Mutational series of a minibinder against a helix-turn-helix domain-containing protein

The target is a helix-turn-helix domain-containing protein from Actinomycetes.

Target sequence: MTIANNTFFPTNDEAIAPVVDFVDAFQRKHSREPDAQCFLSGPGKNEHVALPRDLYEILAQAARALMSGQAVIIHPNNTTITTQEAADLLGVSRPTVVRLIDAGKLPAEKINRHRRLLLGDVLEYHRELQEKQRRFIADTTDDGPAPSAEDFRTVRRKLARARENRSLD

Starting binder sequence: QHVDAETYLLYENFFEEAEKLYVAGKYLEARKFYKTNGNIFFILAGFLEEKLKQDALRLMKRFVKEVEKQIAAAQ

Predicted structure:
């Protein structure tokens, strides 16, 4: 079982928002009632079952993560992942993950000549980056005018020139 | 520090796709694109020369701001 096969991406904020609203309201009303239960219901008569507390908490956490724009991965026994799996999750190359480890940005351990990362650490790094992006976009100081197509091409040319200069070194 | 060519290409490809969606007026797709793929700026920014980093981040902010403005105006 690979991480990619059990990864759930946010695709419909409109559908998830009512679930998050329910979870927030339920927590506020019943925080001092340890026996309070939620139910999973189907469309037919008598198609309902009480959710065990642990399963409810997994669903609540997943709903909040999806609403915040985060991917959710379900692994029954996932404590560590490879550098390639981390790269896939972060949307970068494996050498970039190795560079992040060497720079101290991601914790990792060597196991049998391979670097292994805790899935939780990689996901927390991913979440921190999403929060940094959100805060950066929300900052309205000195934004400048709407970009033109030429503005995109200018930055791309600068990036390409920097790439070419690195190749010559 | 050495930044491999693939790192620069990821940035170049991001702005190429952003330009394509933006110029075509596909603002909802542009919003989805930058919300899904914008992490690359913050993962890789530490590897860019400071002036180039600021140029890229400034363009990113201008792009996002205009996309959101256009979406709001269409509603």
């Amino acid at each position: 079982m690979t991480i990619a096969n059990n990864t759930f991406f946010p695709t419909n904020d409109e559908a998830i928002a009512p679930v998050v609203d329910f979870v927030d309201a339920f927590q506020r009303k019943h925080s001092r009632e340890p026996d309070a239960q939620c139910f999973l219901s189907g469309p037919g008569k008598n198609e309902h079952v009480a959710l065990p507390r642990d399963l409810y908490e997994i669903l609540a956490q997943a709903a909040r993560a999806l609403m915040s724009g985060q991917a959710v991965i379900i692994h029954p026994n996932n404590t560590t992942i490879t550098t390639q799996e981390a790269a896939d999750l972060l949307g970068v190359s494996r050498p970039t993950v190795v560079r992040l480890i060497d720079a101290g940005k991601l914790p990792a351990e060597k196991i049998n000549r391979h670097r292994r990362l805790l899935l939780g650490d990689v996901l927390e790094y991913h979440r921190e980056l999403q929060e940094k992006q959100r805060r950066f976009i929300a900052d309205t100081t000195d934004d400048g005018p709407a970009p033109s197509a030429e503005d995109f091409r200018t930055v791309r040319r600068k990036l390409a020139r920097a790439r070419e200069n690195r190749s010559l070194d | 520090q050495h930044v491999d060519a693939e790192t620069y290409l990821l940035y170049e490809n991001f702005f190429e796709e952003a330009e394509k969606l933006y110029v075509a007026g596909k603002y909802l797709e542009a919003r989805k694109f930058y919300k899904t793929n914008g992490n690359i700026f913050f993962i890789l920014a530490g590897f860019l020369e400071e002036k180039l980093k600021q140029d890229a981040l400034r363009l990113m902010k201008r792009f996002v701001k205009e996309v959101e403005k256009q979406i709001a105006a269409a509603q």

All structures and binding effects described here come from computation, and experiments would be needed to confirm them.

Trial 1. The binder mutation E12I, in helix 1, leaves predicted affinity about the same. E12 forms a salt bridge with target R163 and lies against target L159 and A160. Isoleucine gives up the bridge, keeps the nonpolar contacts and also reaches target R156, so added packing may offset the lost charge pair. The starting design remains the incumbent, the best design so far and the one to which the next mutation is applied.

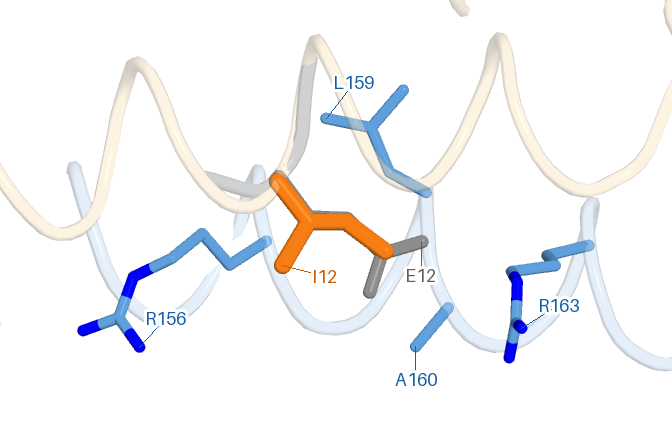
E12I near target R156, L159, A160 and R163, with the old side chain in gray, the new one in orange and target residues in blue. The close-ups each come from a single predicted structure, whose polar contacts are dashed; the description keeps to bonds found in a majority of the models.

Trial 2. With N39Y, in binder helix 2, predicted affinity rises. N39 hydrogen-bonds to target H126 and touches target L129. Tyrosine instead bonds to the backbone of target L90 and spreads across target L90, H126, L129 and Q130, while the binder backbone keeps its bond to target Q133. The ring's broader coverage plausibly accounts for the gain, and the variant becomes the incumbent.

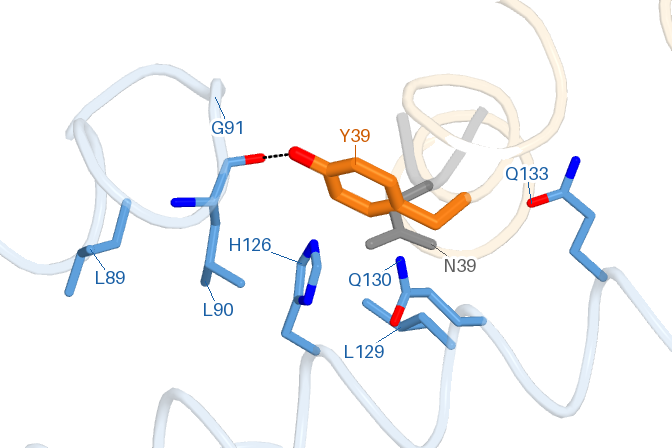
N39Y among target L90, H126, L129, Q130 and Q133.

Trial 3. Combining Y8E in helix 1 with K51Y in helix 3 has little effect on predicted affinity. Y8 rests along target A162, R163 and R166, whereas glutamate retains the R163 contact and forms a salt bridge with R166, perhaps an even exchange. Binder position 51 has no persistent target contact with either side chain. Neither mutation is kept.

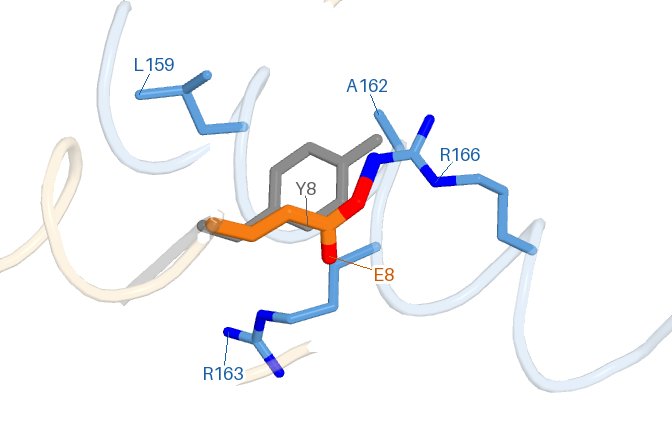
Y8E beside target A162, R163 and R166.

Trial 4. The helix 3 mutations R62V and V64K are made together, and predicted affinity falls. Valine stays near target G144 and P147 but loses the arginine's salt bridge to target D151 and its hydrogen bond to the backbone of target P145. K64 still meets target I137, now placing a charge beside a nonpolar residue. Either change could be responsible, and the incumbent stands.

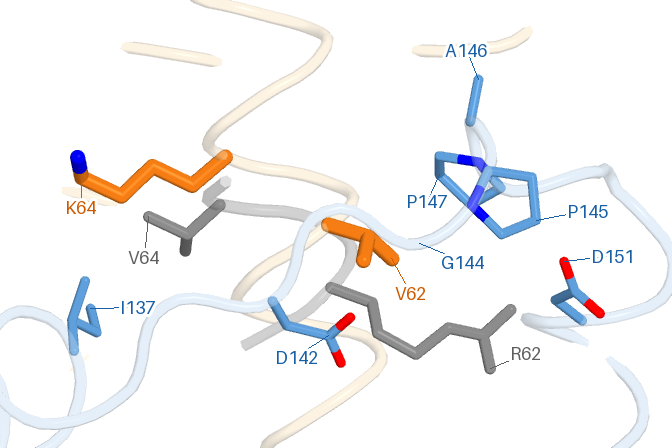
R62V and V64K with target I137, G144, P145, P147 and D151.

Trial 5. When the reversion Y39N is paired with I40E in helix 2, predicted affinity rises. I40 has no stable contact with the target, but glutamate lies against target V92 and T96 and hydrogen-bonds to the S93 backbone and the S93 and T96 side chains. This site, at the start of a target helix, offers donors well suited to a carboxylate. The restored N39 bonds to target Q130, Q133 and the L90 backbone. Both mutations are carried forward. Because the new incumbent differs from the start only by I40E, its advantage over the start can be assigned to that mutation.

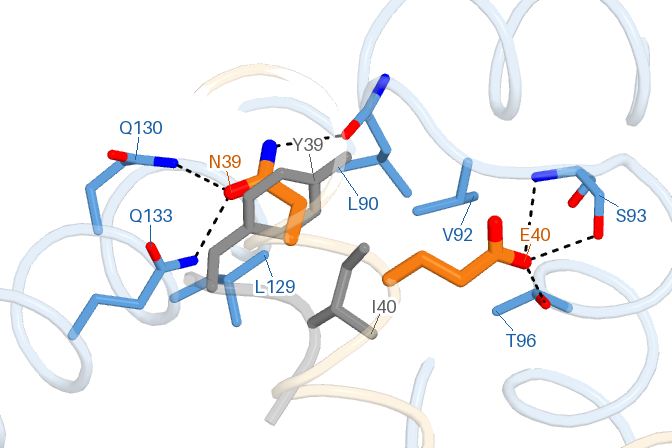
Y39N and I40E with target L90, V92, S93, T96, Q130 and Q133.

Trial 6. G38A, in helix 2, makes no appreciable difference to predicted affinity. Glycine and alanine both only graze target Q133. Although alanine generally favors helices, its methyl group adds no real contact here, and G38 is retained.

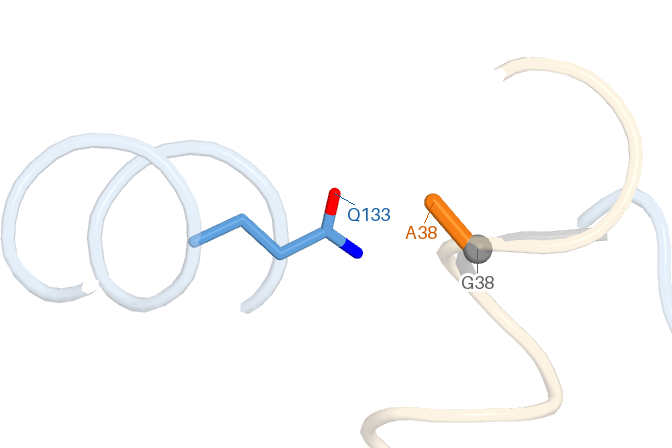
G38A next to target Q133.

Trial 7. After L44S, also in helix 2, predicted affinity holds steady. Leucine and serine each make only marginal contact with target T96 and R99, which suggests that this position contributes little to the interface. The incumbent keeps L44.

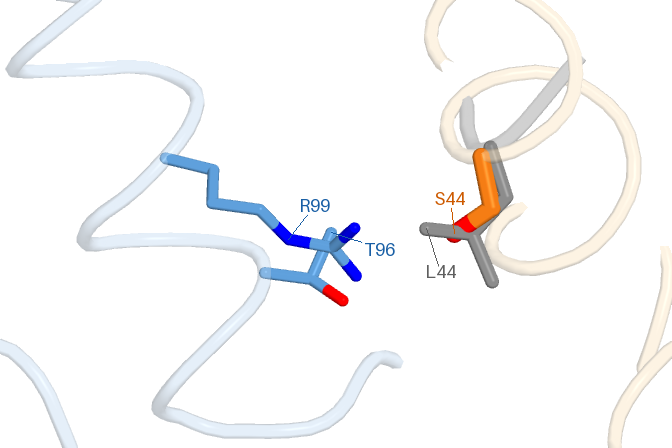
L44S near target T96 and R99.

Trial 8. I43E causes predicted affinity to fall. This helix 2 isoleucine sits in a largely nonpolar patch formed by target T96, L100, Y125 and L129. Glutamate gains a hydrogen bond to Y125 and loses contact with T96. The new bond probably cannot repay the cost of stripping water from a carboxylate among leucines, and the mutation is discarded.

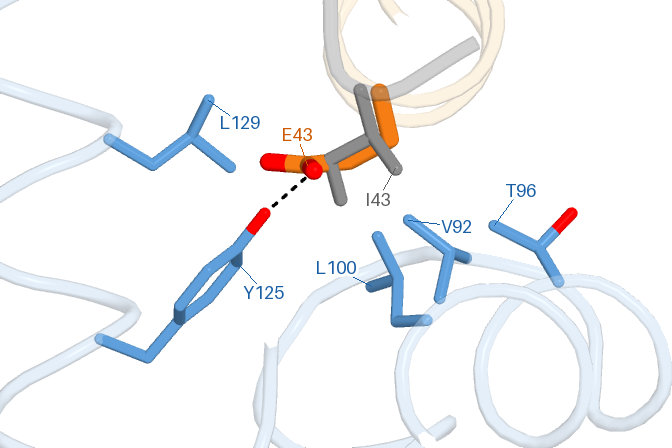
I43E among target T96, L100, Y125 and L129.

Trial 9. With the charge reversal E40K, predicted affinity falls. The glutamate's hydrogen bonds to target S93 and T96 disappear, and lysine merely brushes target L90, G91 and V92. Neighboring binder N39 also loses its side-chain hydrogen bonds. Like the original isoleucine, lysine has no side-chain acceptor, a likely reason that both rank below glutamate. E40 stays.

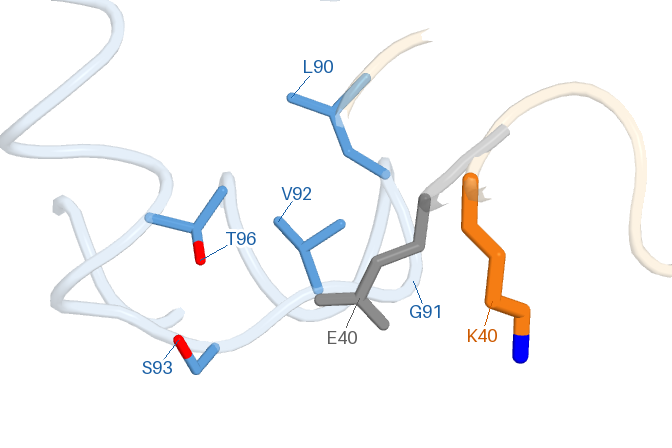
E40K beside target L90, G91, V92, S93 and T96.

Trial 10. E19D shortens an acidic side chain in helix 1, and predicted affinity is essentially unchanged. E19 forms salt bridges with target R153 and R156 and touches target A149 and F152, whereas aspartate keeps only the F152 contact. The contacts do not explain why these losses are tolerated. The incumbent is unchanged.

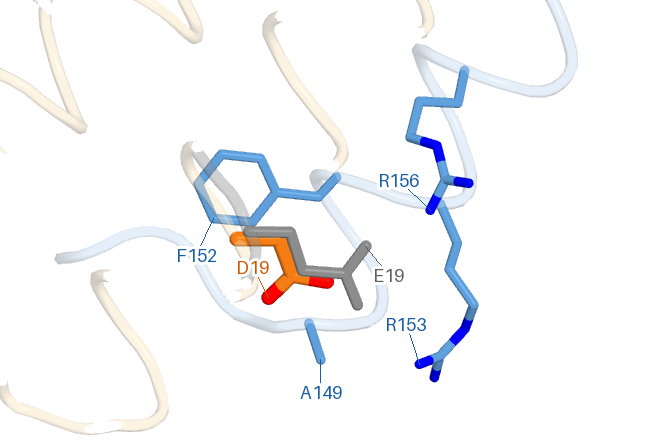
E19D with target A149, F152, R153 and R156.

Trial 11. For Y22M, further along helix 1, predicted affinity stays level. Methionine preserves the tyrosine's contacts with target P147 and F152 but lacks its hydrogen bond to the P147 backbone. Nonpolar coverage may therefore matter more here than the hydroxyl group. The mutation is not adopted.

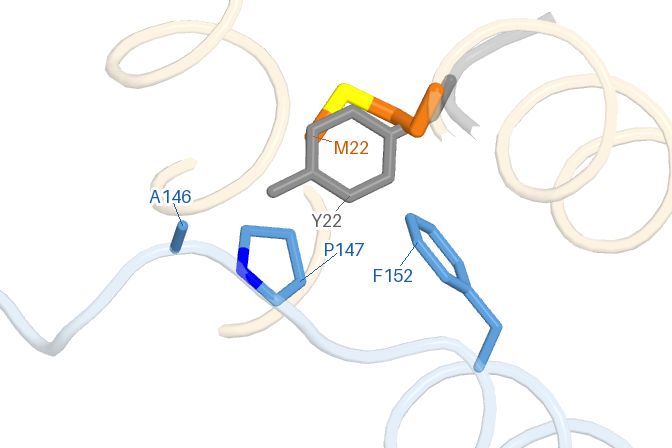
Y22M against target P147 and F152.

Trial 12. I43V yields about the same predicted affinity as the incumbent. Valine is smaller than isoleucine yet still reaches target T96, L100, Y125 and L129. Taken with trial 8, this suggests that the patch is more sensitive to polarity than to a small loss of volume. I43 is retained.

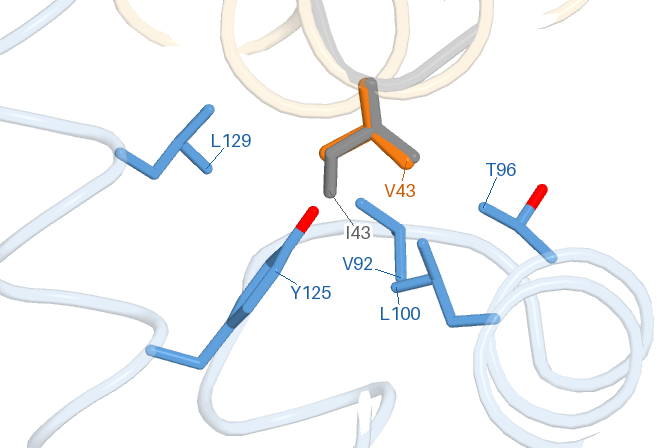
I43V among target T96, L100, Y125 and L129.

Trial 13. On introducing F15I in helix 1, predicted affinity scarcely moves. F15 spans target F152, V155, R156 and L159. Isoleucine maintains all of these except L159, which binder L48 now contacts. An aliphatic side chain thus seems adequate on this face of the target helix, but the incumbent keeps F15.

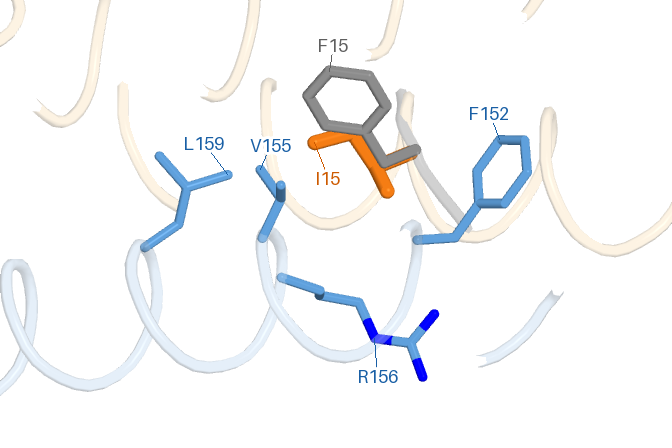
F15I facing target F152, V155, R156 and L159.

Trial 14. Y11L is made in helix 1, and predicted affinity rises. Both side chains lie against target L159, and binder L48 gains a contact with that residue too. Leucine may fit this nonpolar neighborhood better than the bulkier, more polar tyrosine. The contacts alone do not settle the cause, since the L48 contact also appears in trial 13 without benefit. This variant becomes the incumbent.

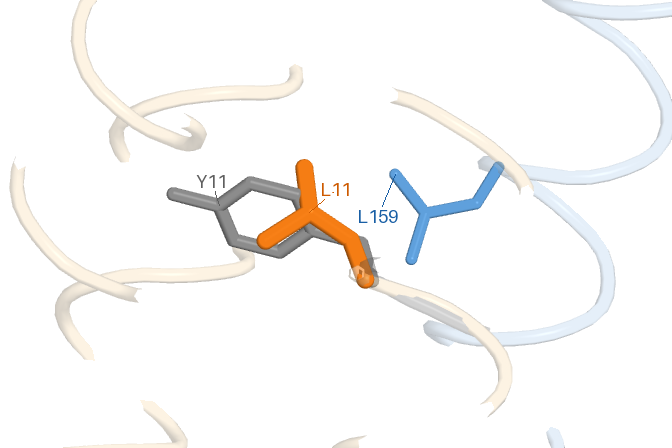
Y11L next to target L159.

Trial 15. Together, A5D in helix 1 and R62N in helix 3 leave predicted affinity near that of the incumbent. Aspartate keeps the alanine's contact with target R163 and adds a salt bridge to target R166. Asparagine loses the bridge to target D151 and bonds to the target backbone at G144 instead of P145. The effects may cancel, or both may be small. Neither mutation is carried forward.

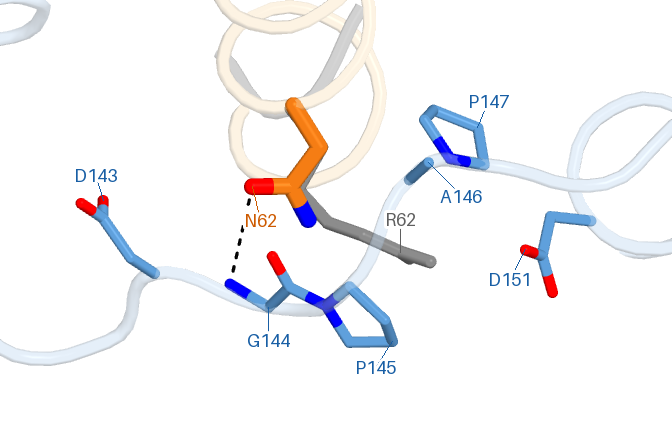
R62N near target G144, P145, P147 and D151.

Trial 16. R58K, in helix 3, produces no clear shift in predicted affinity. Arginine engages target D142 through a salt bridge and a hydrogen bond to its backbone, while lysine only skims target F136. The link to this target loop residue appears dispensable, possibly because water competes for it. R58 stays.

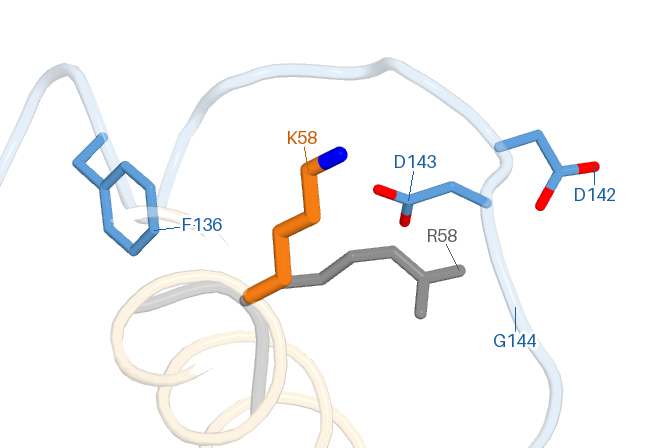
R58K with target F136 and D142.

Trial 17. With F63L, also in helix 3, predicted affinity is much as before. Leucine takes over the phenylalanine's contact with target F152, suggesting that a nonpolar partner suffices without an aromatic ring. The incumbent is retained.

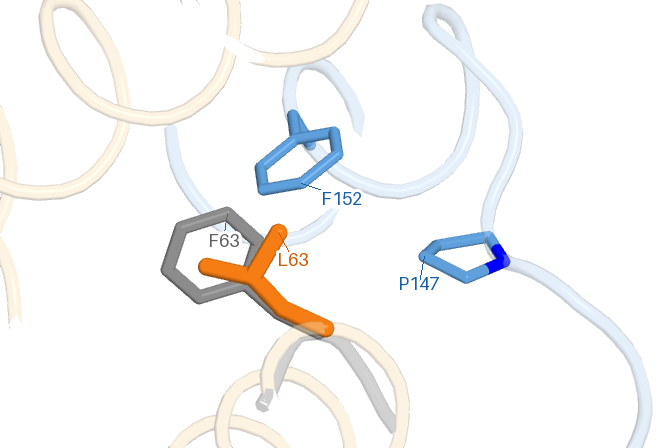
F63L beside target P147 and F152.

Trial 18. L52E places a charge near the start of helix 3, and predicted affinity remains about the same. L52 rests against target K158 and L159, whereas glutamate has only a glancing contact with target A162. Binder L11 also loses touch with target L159. These losses have no evident cost, which the contacts leave unexplained. The mutation is not kept.

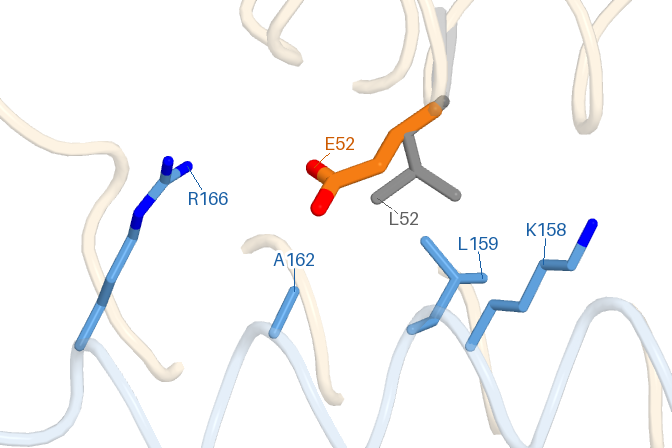
L52E near target K158, L159 and A162.

The best design overall is the incumbent from trial 14, which differs from the start by Y11L and I40E. Its predicted affinity is far higher than that of the start, and its interface is modelled with confidence.

Final binder sequence: QHVDAETYLLLENFFEEAEKLYVAGKYLEARKFYKTNGNEFFILAGFLEEKLKQDALRLMKRFVKEVEKQIAAAQ

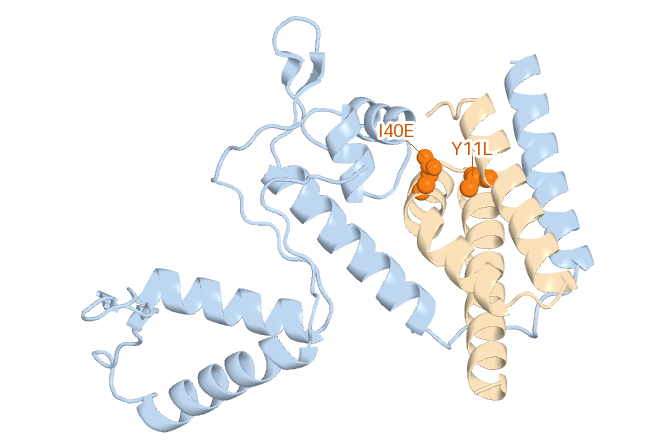
The whole final complex, with the target in pale blue, the binder in pale orange and the side chains introduced by Y11L and I40E as orange spheres.

Against this target, the predictions most clearly favor particular side chains on binder helix 2. Position 40 does best with glutamate, which accepts hydrogen bonds from target S93 and T96, and position 43 with a branched nonpolar residue, isoleucine or valine, against target L100, Y125 and L129. At binder position 39, tyrosine outranks asparagine alongside I40 but is untested alongside E40.

The predictions also favor leucine over tyrosine at binder position 11, opposite target L159. Binder positions 15, 22 and 63 cover target F152 and each accept the aromatic or nonaromatic hydrophobic residue tried. The salt bridges from binder positions 12, 19 and 58 can each be lost with little predicted effect. The changes to avoid, on these predictions, are lysine or isoleucine at position 40, a carboxylate at position 43, and the combination of R62V with V64K.